A tryptophan on a helix, with lysines and a histidine nearby, is the landmark of this site on a UspA domain-containing protein from unclassified Alphaproteobacteria. The binder is a nanobody of 112 residues. All structures and binding effects here are computed estimates that only experiments could confirm.

Target sequence: MTGDVNFPLFMVCIDSQQHESAAISYACQHALASGGRIGLFQTMELDEFQNWATVEDKMKQELREAGEKELWHIAGHIKETYNLIPEFYIEEGMPLDALIRLSAQENLFEIIVSCEKSDLPDYMDVKKVRKLLAPIVFTPEKTI

Starting nanobody: EVQLVESGGGLVQAGGSLRLSCVASGIDISGHANAWYRQPPGNERDWVATILDNLKDYADSVKGRFTVSRDNAKNTLYLQMNSLEPEDTATYYCWDYRSEIWGQGTLVTVSS

Co-folded model of the target and the binder:
């Protein structure tokens, strides 16, 4: 049942190798309560590569694989603690631009961002947040 | 202490098959993610495959030829390698995401 695209998707935004325990705990508890799914969201930073069209395919693959390594670590923790298997969303571009694209999917229910993130301001651009088709939730450092 | 020990490497002709094993001790690997990596001579370690329960993913270069699996009763990770090519020549390592340790490696040599 978990993983069916018809069930609500709780998207946790991941930007480091460290656990986002408050955001993960919030999302997993709500997914368990609703029969929903967990998504782990991460971006590849395009601004470090001024022209993606000229970046070698091997370099793009290496960036994607590095991001997936972090997500596999977190996924293992989620499976161990909550018995849920998350889905991976590794996207190009700035986080809110990617989330706007993803929120057009029918069952993206909620986007969860930890207040501990060093790049938290990238998720708070009001002009872009208004374009989201799903709510965005900011979790405090020590709740839950 | 936590250890991962690979075995099953060797010399094989192109087109042949090998099955690698990684036996874990000191941890239960079934509760977390595990992976295979390989290091071709003189190169960096490259990711090969990852498994978490029934979720599996593979590097593009090995898709359709390699299969990762686990035997939870034996606390063992496997890599079935079919249709081997000389470019698959490398030392193969297993990795445990929870303990963040590597095995010692097992050498696979594919001759043309």
């Amino acid at each position: 049942m978990t993983g069916d695209v018809n069930f609500p998707l709780f998207m946790v935004c991941i930007d480091s190798q460290q656990h986002e325990s408050a955001a993960i705990s919030y999302a997993c508890q709500h997914a368990l309560a609703s029969g929903g799914r967990i998504g782990l969201f991460q971006t590849m930073e395009l601004d470090e590569f001024q022209n993606w069209a000229t970046v070698e395919d091997k370099m793009k693959q290496e960036l994607r694989e590095a991001g997936e390594k972090e997500l596999w670590h977190i996924a293992g923790h989620i499976k161990e603690t909550y018995n849920l298997i998350p889905e991976f969303y590794i996207e190009e571009g700035m986080p809110l631009d990617a989330l706007i694209r993803l929120s057009a999917q029918e069952n993206l229910f909620e986007i969860i961002v930890s207040c501990e993130k060093s790049d938290l301001p990238d998720y708070m651009d009001v002009k872009k947040v208004r374009k989201l088709l799903a709510p965005i939730v900011f979790t405090p450092e020590k709740t839950i | 202490e936590v250890q991962l020990v690979e075995s099953g490497g060797g010399l094989v002709q192109a087109g042949g098959s090998l099955r690698l094993s990684c036996v874990a001790s000191g941890i239960d690997i079934s509760g977390h993610a595990n992976a295979w990596y390989r290091q071709p001579p003189g190169n960096e370690r490259d990711w090969v495959a990852t498994i978490l329960d029934n979720l599996k993913d593979y590097a593009d270069s090995v898709k359709g030829r390699f299969t990762v699996s686990r035997d939870n009763a034996k606390n063992t990770l496997y890599l079935q390698m079919n249709s081997l090519e000389p470019e698959d020549t490398a030392t193969y390592y297993c990795w445990d995401y929870r303990s963040e340790i590597w095995g010692q490696g097992t050498l696979v040599t594919v001759s043309s």

Numbering runs sequentially along each chain and follows no antibody scheme. Every residue named from 65 to 88 is the target's, and all others are the nanobody's. At the start, the nanobody's A33, T50, L52, L55 and Y97 gather around the target's W72, while D53 and R98 form salt bridges with K79 and E80. Each variant is made from, and compared with, the best design so far, called the incumbent.

Problem: Should R98N, in CDR3, be avoided?

Solution: No, it is predicted to boost binding, and the variant becomes the incumbent. Arginine forms a salt bridge with the target's E80. Asparagine keeps a hydrogen bond to E80, and also lies against G76 and hydrogen-bonds to its backbone. Glycine leaves the helix backbone exposed, which probably suits a short polar side chain. The gain comes even though the nanobody's H32 loses its contacts with H73, G76 and H77.

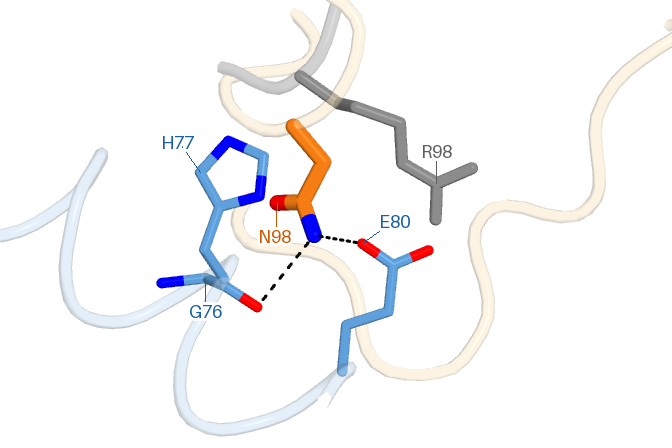
R98N, with the old side chain in gray, the new one in orange and the target's G76, H77 and E80 in blue. Throughout, dashed lines are the polar contacts of just the one model drawn; a bond that most other predictions lack is treated as absent in the text.

Problem: Does D53N, in CDR2, compromise recognition of the target?

Solution: Yes, predicted recognition is severely compromised, and the incumbent stays. Aspartate rests against the target's I85, but with asparagine the nanobody has no reliable placement. The two are nearly the same size, so the lost charge is the likely cause, given that D53 pairs with K79 in the starting design.

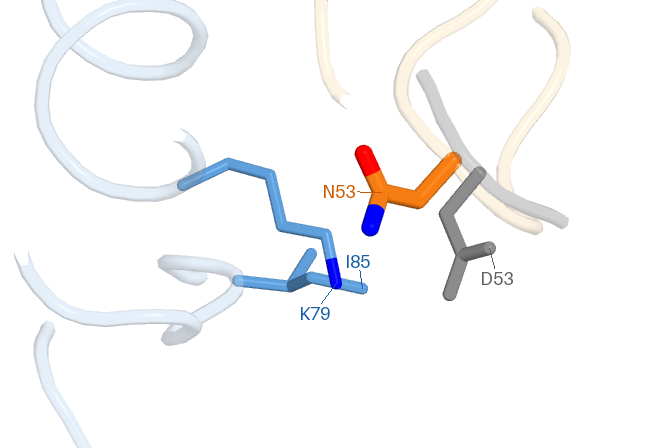
D53N laid onto the earlier design's pose, with the target's K79 and I85.

Problem: How would you describe the impact of L52V, in CDR2, on binding?

Solution: Strongly negative, by prediction. Leucine touches the target's W72, A75 and K79, whereas the valine variant yields no convincing complex. Valine is also hydrophobic, but it is shorter and branches next to the backbone, so it may be unable to span this patch.

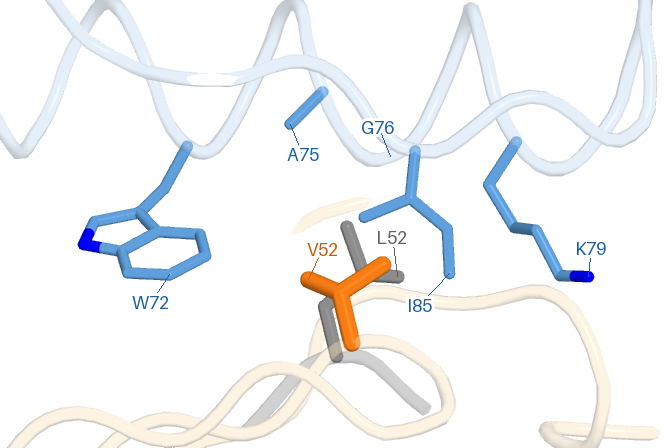
L52V with the target's W72, A75, G76, K79 and I85.

Problem: True or false: compared with the incumbent, L52T changes binding very little.

Solution: False; modelled binding deteriorates sharply. Leucine's packing against W72, A75 and K79 again gives way to an uncertain arrangement. Threonine has valine's shape with a hydroxyl in place of a methyl, so the shared result points to reach and shape more than polarity. L52 is retained.

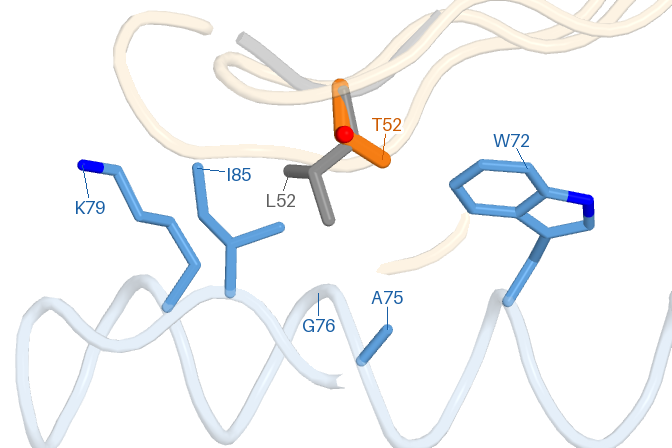
L52T superimposed on the earlier design's pose, with the target's W72, A75, G76, K79 and I85.

Problem: Tell me if Y97L, in CDR3, compromises binding.

Solution: Yes, binding is expected to suffer greatly, so tyrosine stays. It lies against the target's K69, W72 and H73, while leucine keeps only the last two. A broad aromatic ring can cover a lysine's carbon chain and neighboring rings at once, which the smaller leucine apparently cannot.

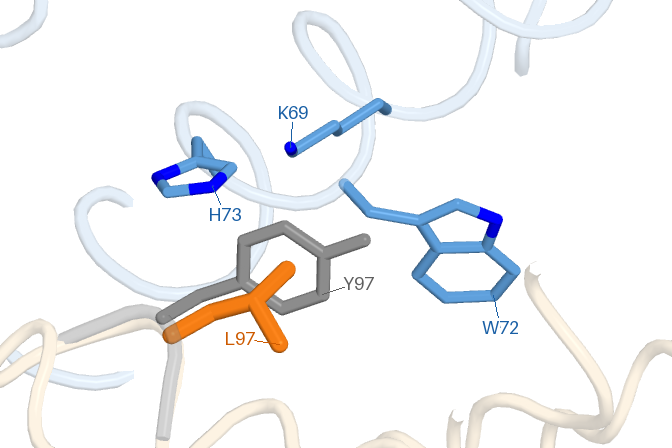
Y97L with the target's K69, W72 and H73.

Problem: Should H32K, in CDR1, be avoided?

Solution: Yes, predicted binding drops steeply. Histidine only grazes the target's E80, and lysine forms a salt bridge with it. That looks like a gain, so the contacts do not explain the result. An added charge pair does not guarantee a better design.

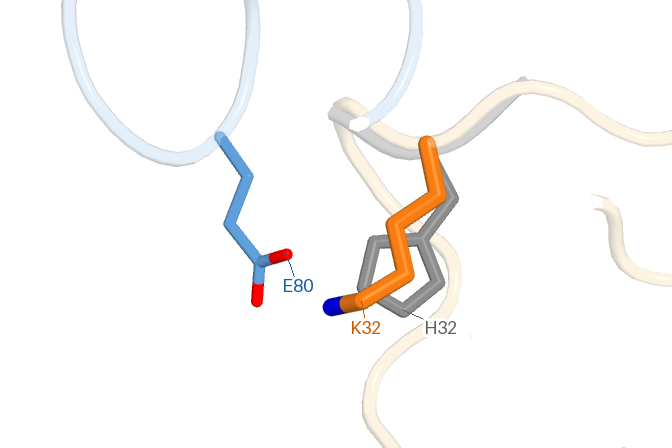
H32K with the target's E80.

Problem: Does T50V, in CDR2, compromise recognition of the target?

Solution: Yes, modelled recognition is badly compromised. Both residues touch the target's W72, but with valine the nanobody shifts on the target. Since the mutation swaps a hydroxyl for a methyl at almost constant size, the hydroxyl may help maintain the binding geometry.

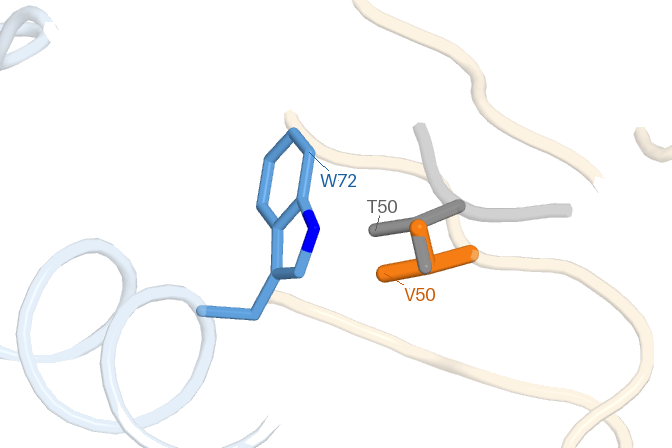
T50V with the target's W72.

Problem: How would you describe the impact of G31N, in CDR1, on binding?

Solution: Positive, according to the prediction, and this variant takes over as incumbent. Glycine has no side chain and only brushes the target's G76, K79 and E80. Asparagine settles against K79, plausibly filling unused space with a group polar enough for these charged surroundings.

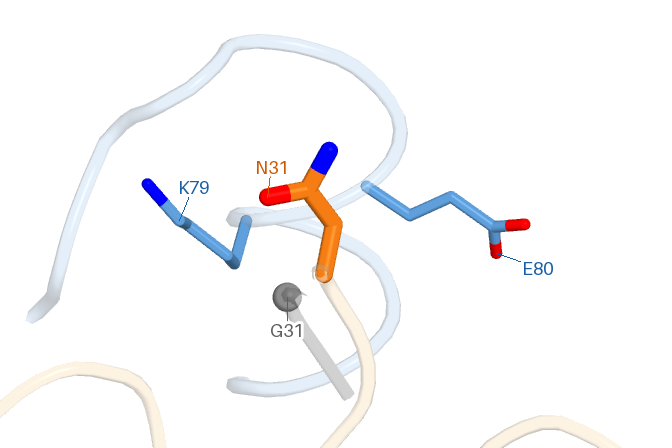
G31N with the target's K79 and E80.

Problem: True or false: compared with the incumbent, D57E, in CDR2, changes binding very little.

Solution: True in the model, so D57 remains. Aspartate sits near the like-charged E68 of the target, whereas the longer glutamate rests on W72. Elsewhere, the nanobody's E100 loses its hydrogen bond to H73, and the gain and loss may cancel.

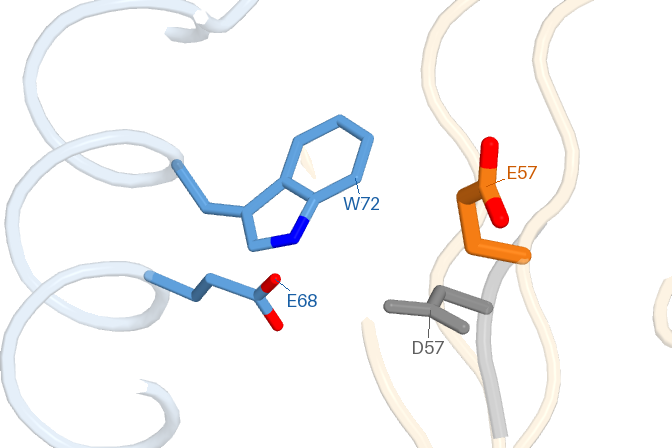
D57E with the target's E68 and W72.

Problem: Tell me if N31D, in CDR1, compromises binding.

Solution: No, predicted binding is intact but about the same, and N31 is kept. Aspartate preserves asparagine's packing against the target's K79 and adds a salt bridge to it. Occupying this space seems to matter more than charge, perhaps because water competes for exposed charged groups.

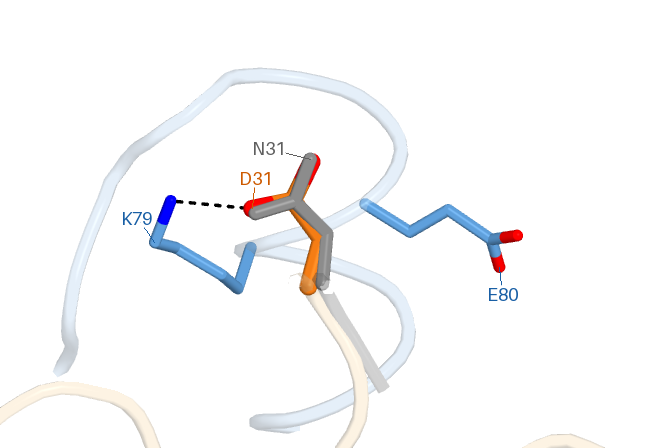
N31D with the target's K79 and E80.

Problem: Should T50Y, in CDR2, be avoided?

Solution: Yes, computed binding falls a long way. Threonine fits against the target's W72, but the tyrosine variant finds no dependable position. Tyrosine has a hydroxyl too, though at the far end of a large ring that probably crowds this spot.

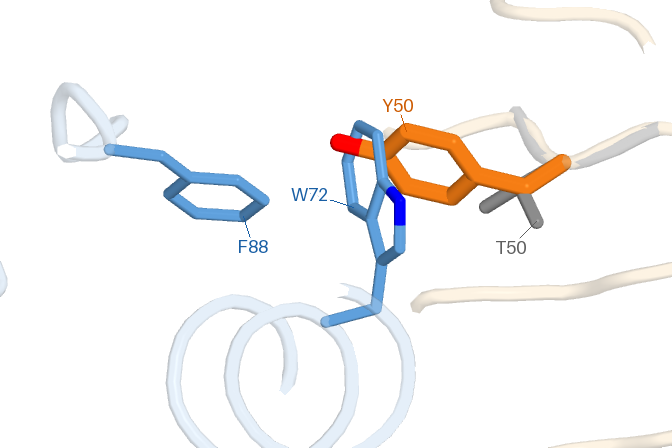
T50Y laid onto the earlier design's pose, with the target's W72 and F88.

Problem: Does E100M, in CDR3, compromise recognition of the target?

Solution: No, predicted recognition is essentially unaffected, and the incumbent stands. Glutamate both leans on the target's H73 and hydrogen-bonds to it. Methionine keeps only the packing, which suggests that the charge and hydrogen bond are dispensable if a side chain still reaches the histidine.

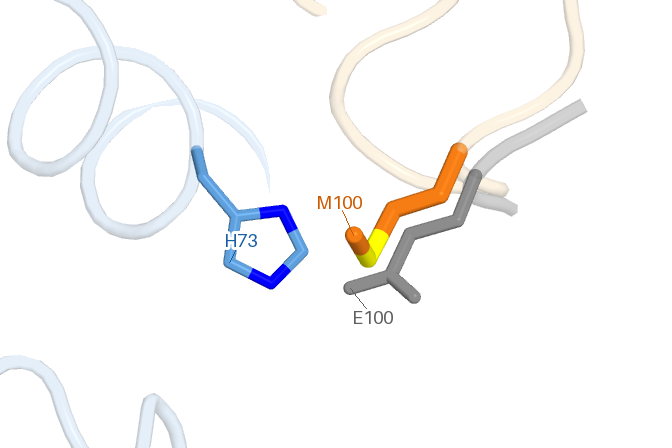
E100M with the target's H73.

Problem: How would you describe the impact of E100D on binding?

Solution: Very negative, the prediction says, so E100 stays. Aspartate keeps the charge but is one carbon shorter, and glutamate's packing and hydrogen bond with H73 give way to no lasting target contact. Together with the methionine variant, this implies that length is what counts here.

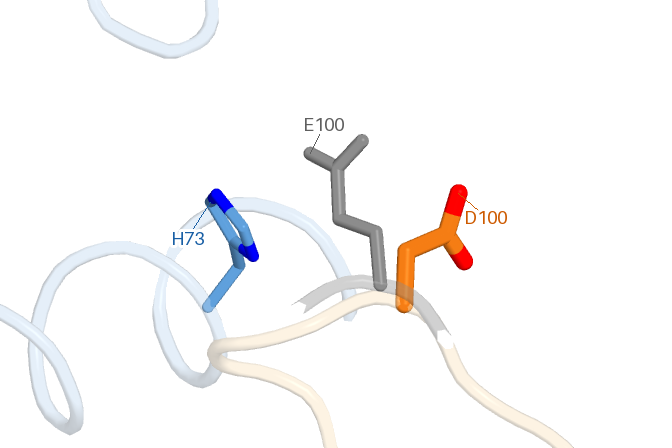
E100D with the target's H73.

Problem: True or false: compared with the incumbent, H32F, in CDR1, changes binding very little.

Solution: False; predicted binding is far weaker. In this incumbent, histidine hydrogen-bonds to the target's E80, while phenylalanine merely presses against G76 and E80. The nanobody's A33 gains contact with W72, but N31 loses K79 and N98 loses both its packing and its hydrogen bond at G76. The ring may be displacing useful neighbors. With lysine also faring poorly, histidine's compact, polar shape seems the best fit tried.

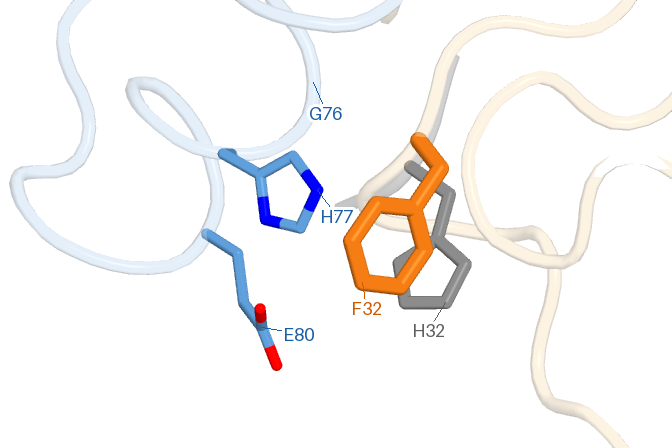
H32F with the target's G76, H77 and E80.

Problem: Tell me if N98Q, in CDR3, compromises binding.

Solution: Yes, modelled binding is weaker, and N98 is retained. Glutamine still touches the target's G76, but trades asparagine's hydrogen bonds to E80 and the G76 backbone for one to the H73 backbone. A33 gains contact with W72 without making up the difference. The extra carbon probably carries the amide past the point where it can serve both original partners.

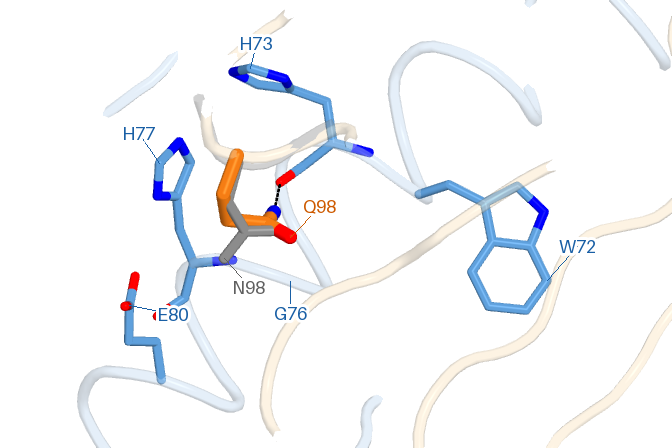
N98Q with the target's W72, H73, G76, H77 and E80.

Problem: Should the pairing of T50S and L55K, both in CDR2, be avoided?

Solution: No, it is predicted to strengthen binding, and both mutations enter the incumbent. Serine keeps threonine's hydroxyl and its contact with the target's W72. Leucine at 55 touches only I85, whereas lysine reaches W72, I85 and F88, presumably using its long carbon chain as a hydrophobic surface. A33 also gains contact with W72, and L52 with G76. Neither mutation is tested alone, so the credit belongs to the pair.

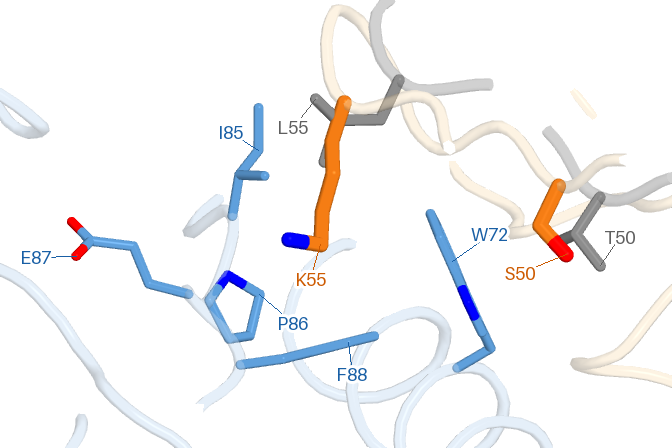
T50S and L55K with the target's W72, I85, P86, E87 and F88.

Problem: Does combining L52F in CDR2 with Y97K in CDR3 compromise recognition of the target?

Solution: Yes, predicted recognition is severely compromised, and neither is kept. L52 covers the target's W72, A75, G76 and K79, and Y97 covers K69, W72 and H73, but the double variant has no credible placement. Phenylalanine may be too bulky, and lysine gives up a ring while bringing positive charge near K69. Either or both could be responsible.

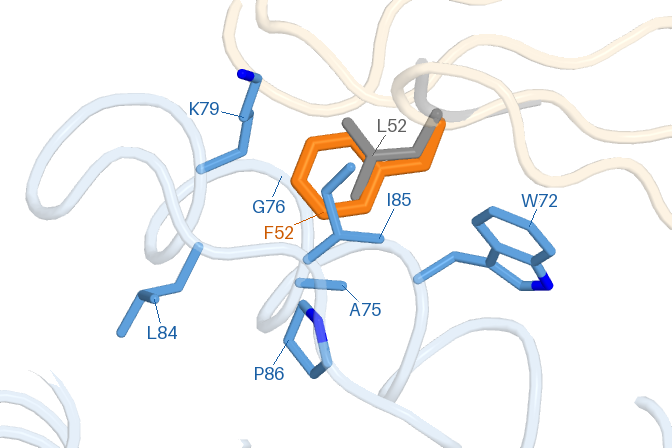
L52F superimposed on the earlier design's pose, with the target's W72, A75, G76, K79, L84, I85 and P86.

The best design overall carries G31N, T50S, L55K and R98N. Its interface is modelled with confidence, and it is predicted to bind far better than the starting nanobody.

Final nanobody: EVQLVESGGGLVQAGGSLRLSCVASGIDISNHANAWYRQPPGNERDWVASILDNKKDYADSVKGRFTVSRDNAKNTLYLQMNSLEPEDTATYYCWDYNSEIWGQGTLVTVSS

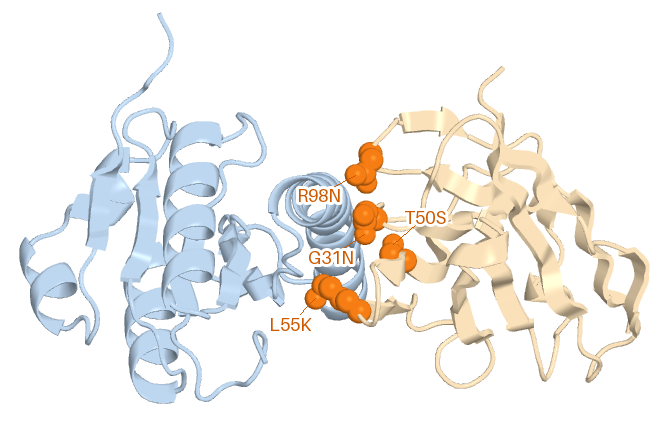
The final complex, with the target in pale blue, the nanobody in pale orange and the side chains that differ from the start as orange spheres.

The predictions favor a binder that surrounds the target's W72, as A33, S50, L52, K55 and Y97 do here. Position 52 suits leucine, and 97 an aromatic ring that also reaches K69 and H73. Position 50 prefers a small residue with a hydroxyl, and serine there works alongside a lysine at 55 that extends to I85 and F88.

Around that core, they favor aspartate at 53 near K79, asparagine or aspartate at 31 against the same lysine, and histidine at 32. Asparagine at 98 links the G76 backbone with E80, and position 100 needs enough length to touch H73. Position 57 accepts either acidic residue.

They argue against shortening 52, 97 or 100, neutralizing 53, lengthening 98, and placing valine or tyrosine at 50 or lysine or phenylalanine at 32. On this target, reach and fit appear to be better guides than extra salt bridges.